# Mutating a minibinder against a UspA domain-containing protein

The target is a UspA domain-containing protein from Desulfobulbaceae.

Target sequence: MDDWQRFLIAMDKSETSRRAVRYVGNMARGLATKHIHLLHVYPEPPPDFYIKGGQLDRYQMLKDERAGLFLQDASIILEGMGINGRDISQQICMAEGKTISQTVLDIRKEGEFGTVVTGKRGVSKAEEFLFGSISNALARHARDFTAWIVG

Starting binder sequence: SADKLIVEFLAYFSALKNGKPYEGGAEELRKRLKEVVEESDDDNEFLFIFFSMSVEEQRKLLRDMKDDLDEDEFDDVISEFAAQMIVVIRKLDQ

Modelled complex:
């Protein structure tokens, strides 16, 4: 399988993430060979989390449970578009000791995904300052892969 | 050292997030963090813009974001911003 037929969708619960999933489904449905990896990466807890009595295992369990729901919904969308379930995989992880974008790029490299896809988040100035990290990282660091930014 | 600066940054950022004064020299630390971002010479445009703001502007930005986002979304933003800055700080101690 050529690496461009290996799709990594870095997604969250947003509507633009769902649009990214549908876009990939449309583009991949005609391919005889393909793989679609649905990825959610969440950050470590905020700095004051533990002082406020937070527990890491509970934080991870809740993040994993919520992500499991929207990744399963994405798998259902792809299957409804004719993608075989054998060609779909899911991954949920916490970005440990690194940024979300670094984690996405590391998984991209390890899995040899030639096409990386993400939805563009909201347009508010505050959101764009802080949430644009994955889209910007993909645009700046695409050397051995192609990035799709779905608005 | 990188570890000392990380502790100072987290205390500073926590004070900003919670609308409280930082007990150290806030402007001195802000300028030091700006220098660290400048010296990193990579894709840290958002960090550079943030630390180019005055302490009061930084506080207003975080307050505005807290008002615009639900609590979980705001916490994720805070976590990711802190992670980005920690990565930058660690690189300059290598």
């Amino acid at each position: 399988m050529d690496d461009w037929q290996r799709f990594l969708i870095a997604m969250d619960k947003s509507e633009t993430s769902r649009r990214a999933v549908r876009y990939v489904g449309n583009m991949a449905r005609g391919l005889a060979t393909k793989h679609i990896h649905l990825l959610h990466v969440y950050p470590e807890p905020p700095p004051d989390f533990y002082i406020k009595g937070g527990q890491l295992d509970r934080y991870q369990m809740l993040k994993d449970e919520r992500a499991g729901l929207f990744l399963q919904d994405a798998s259902i969308i792809l299957e409804g578009m004719g993608i075989n379930g054998r060609d779909i995989s899911q991954q949920i992880c916490m970005a440990e000791g690194k940024t979300i974008s670094q984690t996405v790029l590391d998984i991209r490299k390890e899995g040899e995904f030639g096409t990386v896809v993400t939805g563009k988040r909201g347009v508010s100035k505050a959101e764009e300052f802080l949430f644009g990290s994955i889209s910007n990282a993909l645009a700046r660091h695409a050397r051995d892969f192609t990035a799709w930014i779905v608005g | 050292s990188a570890d000392k600066l990380i502790v100072e940054f987290l205390a500073y950022f926590s004070a900003l997030k919670n609308g409280k004064p930082y007990e150290g020299g806030a402007e001195e630390l802000r300028k030091r963090l700006k220098e660290v971002v400048e010296e990193s010479d990579d894709d840290n445009e958002f960090l550079f813009i943030f630390f180019s703001m005055s302490v009061e502007e930084q506080r207003k930005l975080l307050r505005d974001m807290k008002d615009d986002l639900d609590e979980d979304e705001f916490d994720d933003v805070i976590s990711e911003f802190a992670a980005q800055m920690i990565v930058v700080i660690r690189k300059l101690d290598q």

All structures and effects on binding described here were predicted by computation, not measured.

## 1. D42E/Q84H

D42E/Q84H gave a better predicted binder than the starting design. Binder loop position 42 had no persistent target contact with either side chain, while H84 in helix 5 rested against target T99, as the glutamine had. Elsewhere, binder K17 gained packing against target D48, and binder F46 traded target F129 for L130 and G132. Neither mutation could be credited alone. Both were kept, and this design became the reference, the best so far.

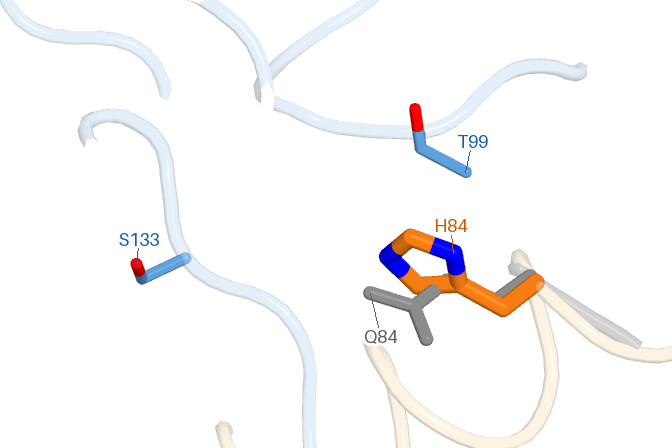
Q84H near target T99 and S133, with the old side chain gray, the new one orange and target residues blue. Only one of the repeated predictions is pictured each time, with dashes for its possible hydrogen bonds; the text counts only contacts that most of the models share.

## 2. E73D

E73D left predicted binding essentially unchanged. In binder helix 5, the glutamate had no lasting partner, whereas the shorter aspartate formed a salt bridge with target K13. Binder L61 also lost contact with target L130. The new ion pair brought no net benefit, and the reference stayed.

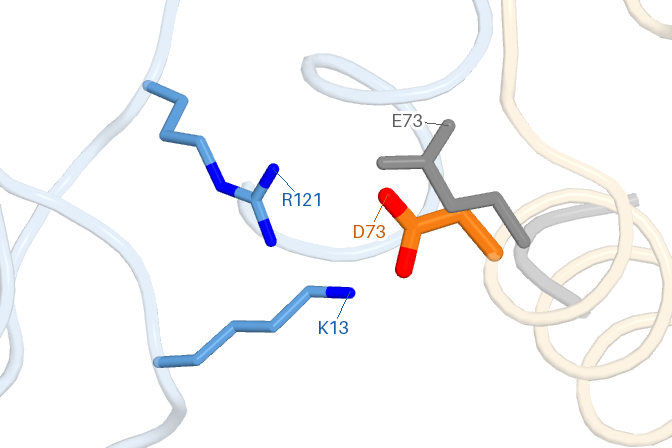
E73D with target K13 and R121.

## 3. S79K

S79K was predicted to weaken binding severely and was discarded. The serine, in binder helix 5, had sat against target P43 and hydrogen-bonded to the backbone of E44. With lysine, the binder could not be placed reliably, so there were no new contacts to interpret. A long, charged side chain may not have fitted beside this proline-rich target loop.

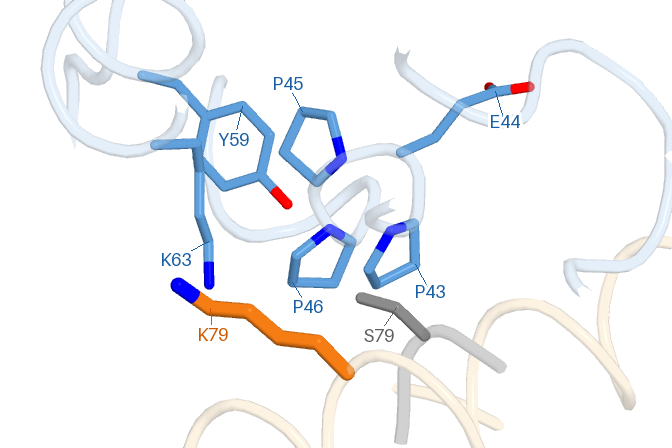
S79K with target P43, E44, P45, P46, Y59 and K63.

## 4. D3Q

D3Q made no appreciable difference to predicted binding. Neither residue at this position in binder helix 1 engaged the target consistently, which probably explained why the charge was dispensable. Binder L61 lost its contact with target L130, but the reference was neither surpassed nor replaced.

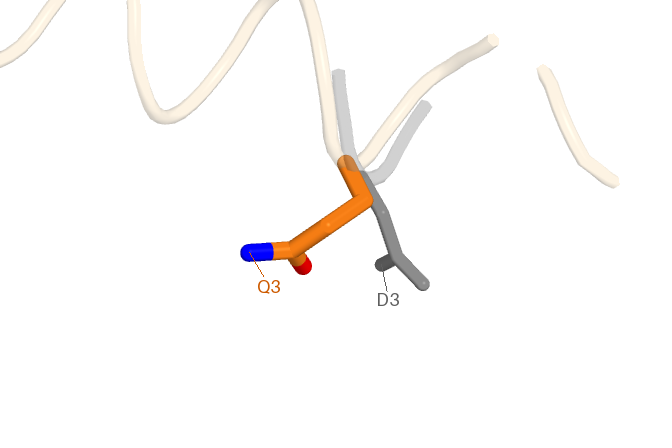
D3Q, with no target residue near enough to be drawn.

## 5. D43N/D76F

D43N/D76F produced a much poorer predicted binder and was dropped. Binder loop residue D43 had formed a salt bridge with target R140, which the neutral asparagine only grazed. In helix 5, D76 had touched target P43 and paired with K63; phenylalanine kept P43 and reached I100 and F131, but could not pair with the lysine. The added hydrophobic contact apparently failed to compensate for the lost salt bridges, although the mutations' separate costs were unknown.

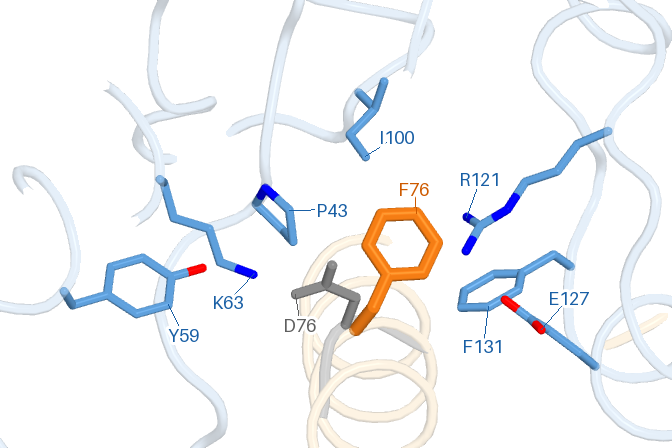
D76F with target P43, Y59, K63, I100, R121, E127 and F131.

## 6. F13L

F13L was predicted to strengthen binding. In binder helix 1, phenylalanine had only brushed target P47, whereas leucine packed against it. Binder S14 also gained contact with P47, and binder K17 with target P46. Proline rings offer a nonpolar surface, and the smaller, branched leucine probably let the helix settle against them more snugly. The reference now carried F13L along with D42E/Q84H.

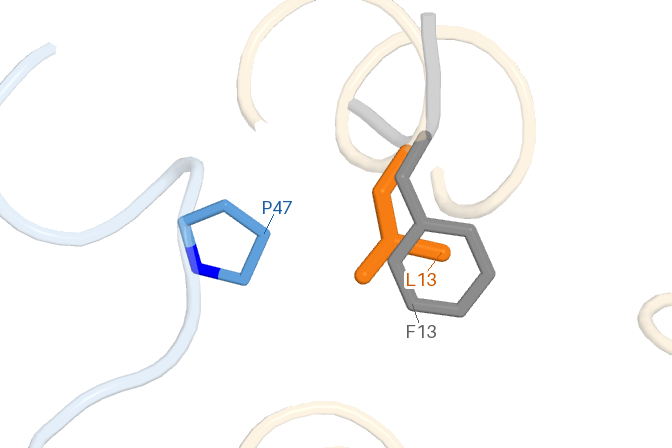
F13L beside target P47.

## 7. S79G

With S79G, predicted binding held about level, and the reference was retained. Glycine gave up the serine's hydrogen bond to the target E44 backbone and only skimmed target P43 through P46. Binder I78 gained contact with target P46, while binder L69 lost target E127. The hydrogen bond thus seemed dispensable, suggesting that lysine's problem in design 3 had been its bulk or charge.

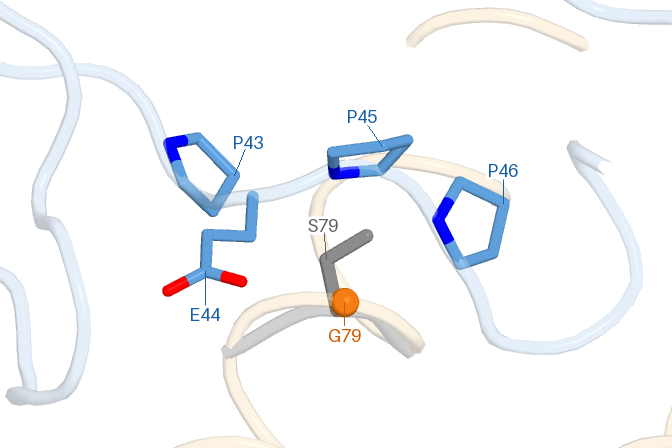
S79G with target P43, E44, P45 and P46.

## 8. N18T

N18T was neutral for predicted binding and was not adopted. The asparagine in binder helix 1 had hydrogen-bonded to target D48 and K52, whereas threonine simply lay against D48. Such bonds may contribute little when water can satisfy the same polar groups.

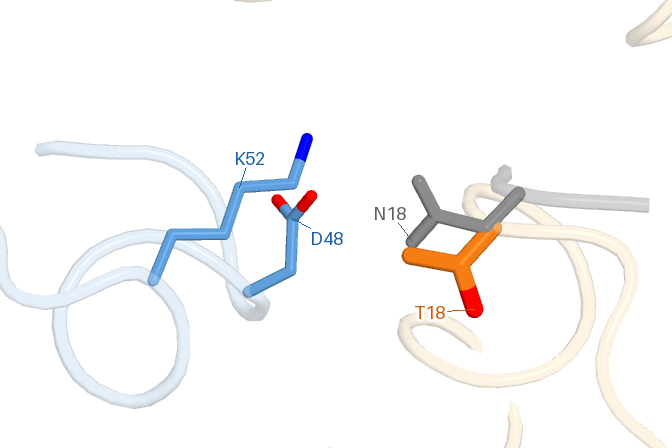
N18T with target D48 and K52.

## 9. N18E/A83Y

Predicted binding weakened sharply with N18E/A83Y, so neither mutation was kept. Binder E18 lost the asparagine's hydrogen bonds and found no stable partner. In helix 5, A83 had touched only target T99. Tyrosine also reached target P43, E44, A95 and K98, hydrogen-bonding to E44 and to the backbone of A95, G97 and K98.

However, the binder shifted, and its L13, S14 and K17 lost their packing on target P46 and P47. Since design 8 had tolerated losing the N18 hydrogen bonds, the bulky tyrosine may have displaced the binder. Repulsion between binder E18 and target D48 was another possibility.

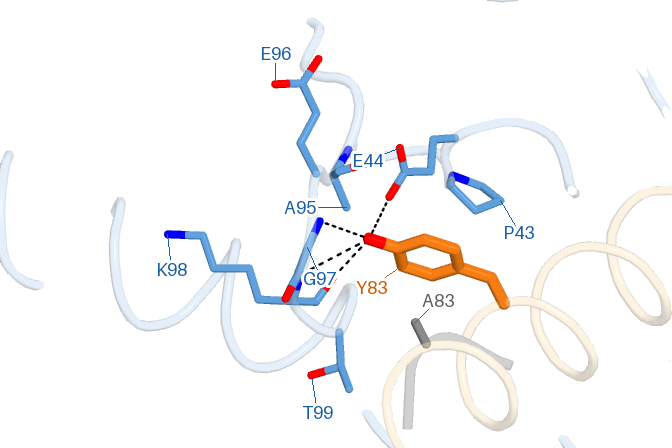
A83Y with target P43, E44, A95, E96, G97, K98 and T99.

## 10. D72E

D72E was about as good a predicted binder as the reference, which stayed in place. The aspartate in binder helix 5 had paired with target R66, and the longer glutamate reached both R66 and K63. Binder D76 already paired with K63 in the reference, so another acid there perhaps added little.

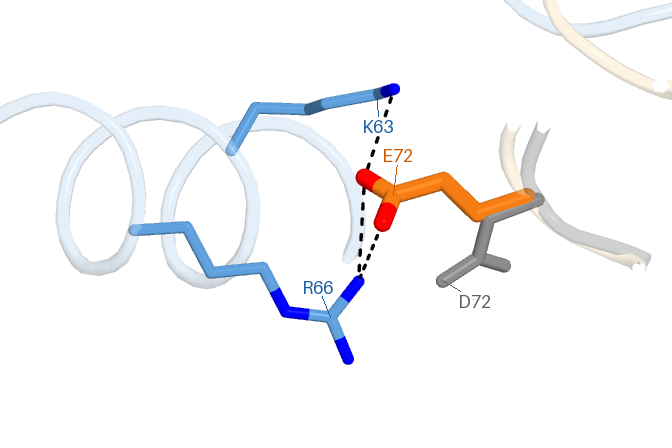
D72E with target K63 and R66.

## 11. M65Q/F81M

M65Q/F81M scarcely altered predicted binding and was not carried forward. M65 in binder helix 4 had nestled against target A126, E127 and L130; glutamine contacted F129 instead. In helix 5, F81 had packed against target L130, which methionine hardly reached. Binder V77 gained target A126, while binder I49 and L69 lost target F129 and E127, respectively. This largely nonpolar patch seemed to tolerate rearranged packing.

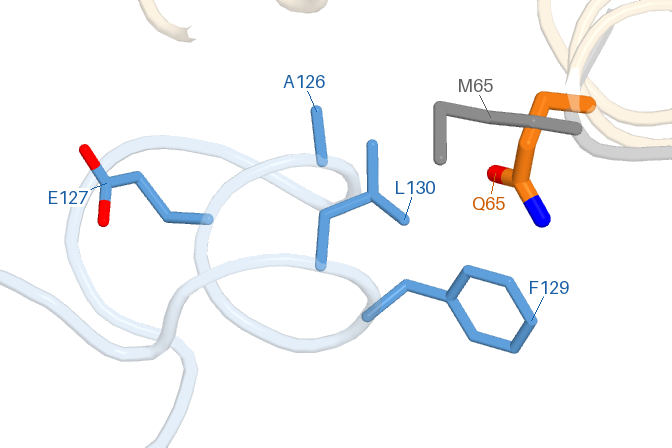
M65Q with target A126, E127, F129 and L130.

## 12. K17S

K17S made a poorer predicted binder and was rejected. The lysine in binder helix 1 had packed against target P46 and D48 and formed a salt bridge with D48, despite lying near the like-charged target K52. Serine held no lasting contact, and binder S14 lost target P47 as well. Lysine's long carbon chain and terminal charge together apparently outweighed any repulsion from K52.

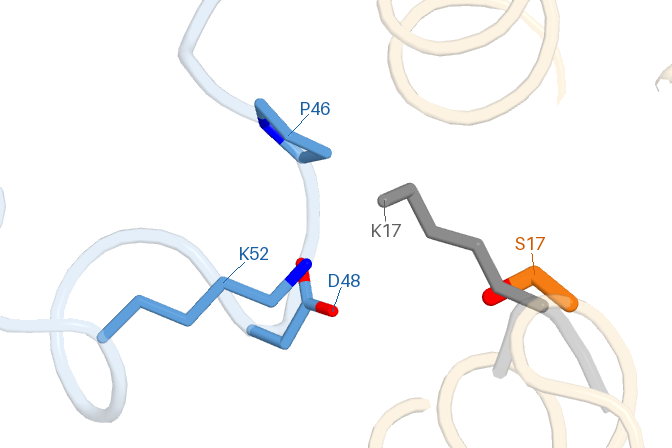
K17S with target P46, D48 and K52.

## 13. M65Q

M65Q alone had no clear effect on predicted binding, and the reference kept its methionine. This time the binder's glutamine retained target A126 and L130 but lost E127, as did binder L69. Glutamine is close to methionine in length, which may have let it cover similar ground despite its polar tip.

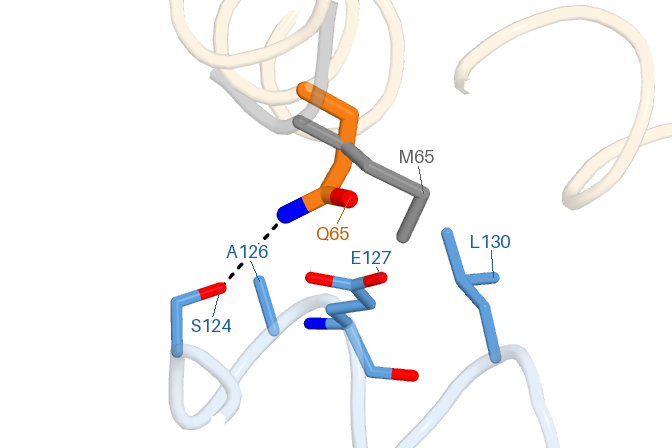
M65Q with target S124, A126, E127 and L130.

## 14. L62F/S79N

L62F/S79N was a far poorer predicted binder and was set aside. L62 in binder helix 4 had only grazed target L130, and phenylalanine made no consistent contact. Binder N79 still touched target P43 but lacked the hydrogen bond to E44. Binder D70 and D72 gained salt bridges with target K13 and K63, respectively, yet L13, S14 and K17 again lost their packing on the target prolines. Crowding at position 79 would fit the lysine and glycine results, but L62F could also have been responsible.

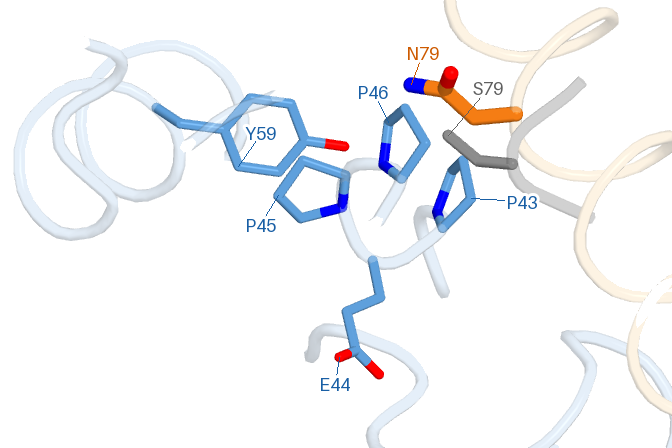
S79N with target P43, E44, P45, P46 and Y59.

## 15. L10A/D68Y

L10A/D68Y was predicted to weaken binding, leaving the reference in place. In binder helix 1, alanine barely reached target P47, which leucine had packed against. In helix 4, tyrosine lost the aspartate's contact with target S124. Binder S14 and L69 also lost target P47 and E127, respectively, though binder F46 gained target F131. Thinner coverage of P47 was a plausible cause, but could not be separated from the effect of D68Y.

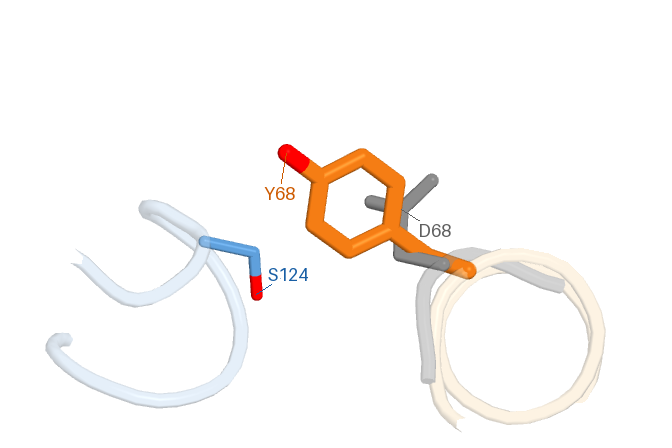
D68Y near target S124.

## 16. I49Y/V77I

Predicted binding was much the same with I49Y/V77I, and the pair was not adopted. In binder helix 3, tyrosine lay against target F129, as isoleucine had. In helix 5, I77 kept valine's contact with target E127 and added F131. This region appeared to accommodate larger side chains without rewarding them.

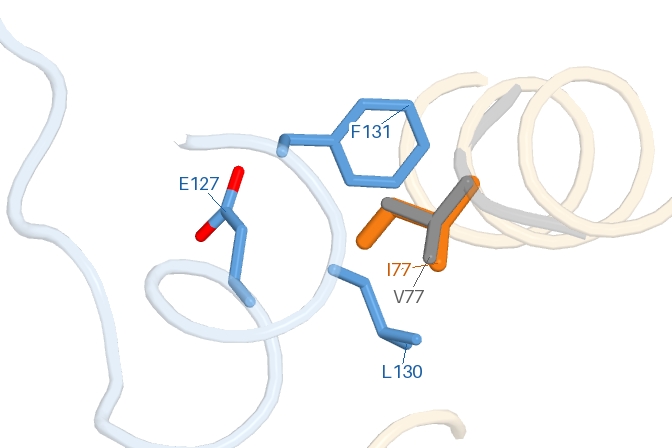
V77I with target E127, L130 and F131.

## 17. F81M

F81M alone left predicted binding about where it was, so the reference stood. The binder's methionine made no steady target contact, giving up phenylalanine's packing against target L130. Binder F46, F50 and M65 also covered L130 in the reference, perhaps making F81 redundant.

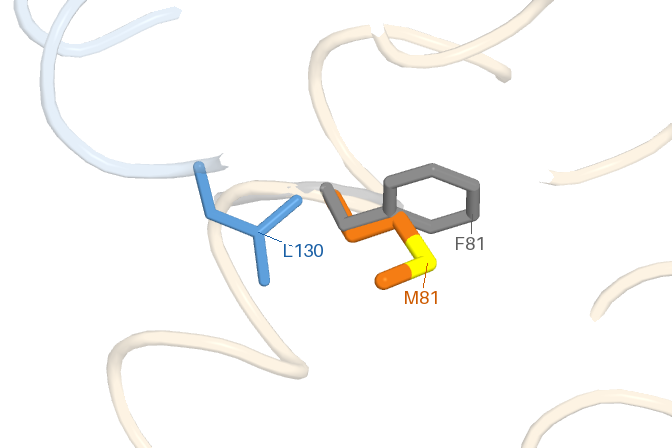
F81M near target L130.

## The final design

The best design overall was design 6, carrying F13L/D42E/Q84H. It was a better predicted binder than the start, with a confidently modelled interface.

Final binder sequence: SADKLIVEFLAYLSALKNGKPYEGGAEELRKRLKEVVEESDEDNEFLFIFFSMSVEEQRKLLRDMKDDLDEDEFDDVISEFAAHMIVVIRKLDQ

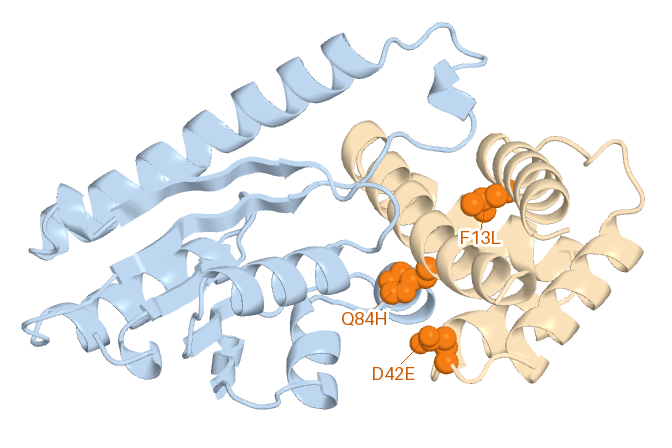
The whole final complex, with the target pale blue, the binder pale orange and side chains that differ from the start as orange spheres.

## What this target wants from a binder

The predictions favored close packing of binder helix 1 against target P46 and P47. The clearest preferences were leucine over phenylalanine at binder position 13 and lysine over serine at 17, where it paired with target D48. Leucine at 10 was probably useful too.

Along binder helix 5, they favored a small residue at 79, either serine or glycine. Paired mutations tentatively supported alanine at 83, an acid at 76 facing target K63, and another at loop position 43, although the latter's salt bridge with target R140 was absent from the final model. Either acid served at 72, opposite target R66, while binder E80 and H84 rested against target T99.

Binder F46, I49, F50, L61, M65 and F81 supplied nonpolar cover for target A126, F129 and L130, and the substitutions tried among them were tolerated. Overall, the predictions argued against bulk at 79 and possibly 83, and against gaining contacts elsewhere at the expense of the packing on the target's proline loop.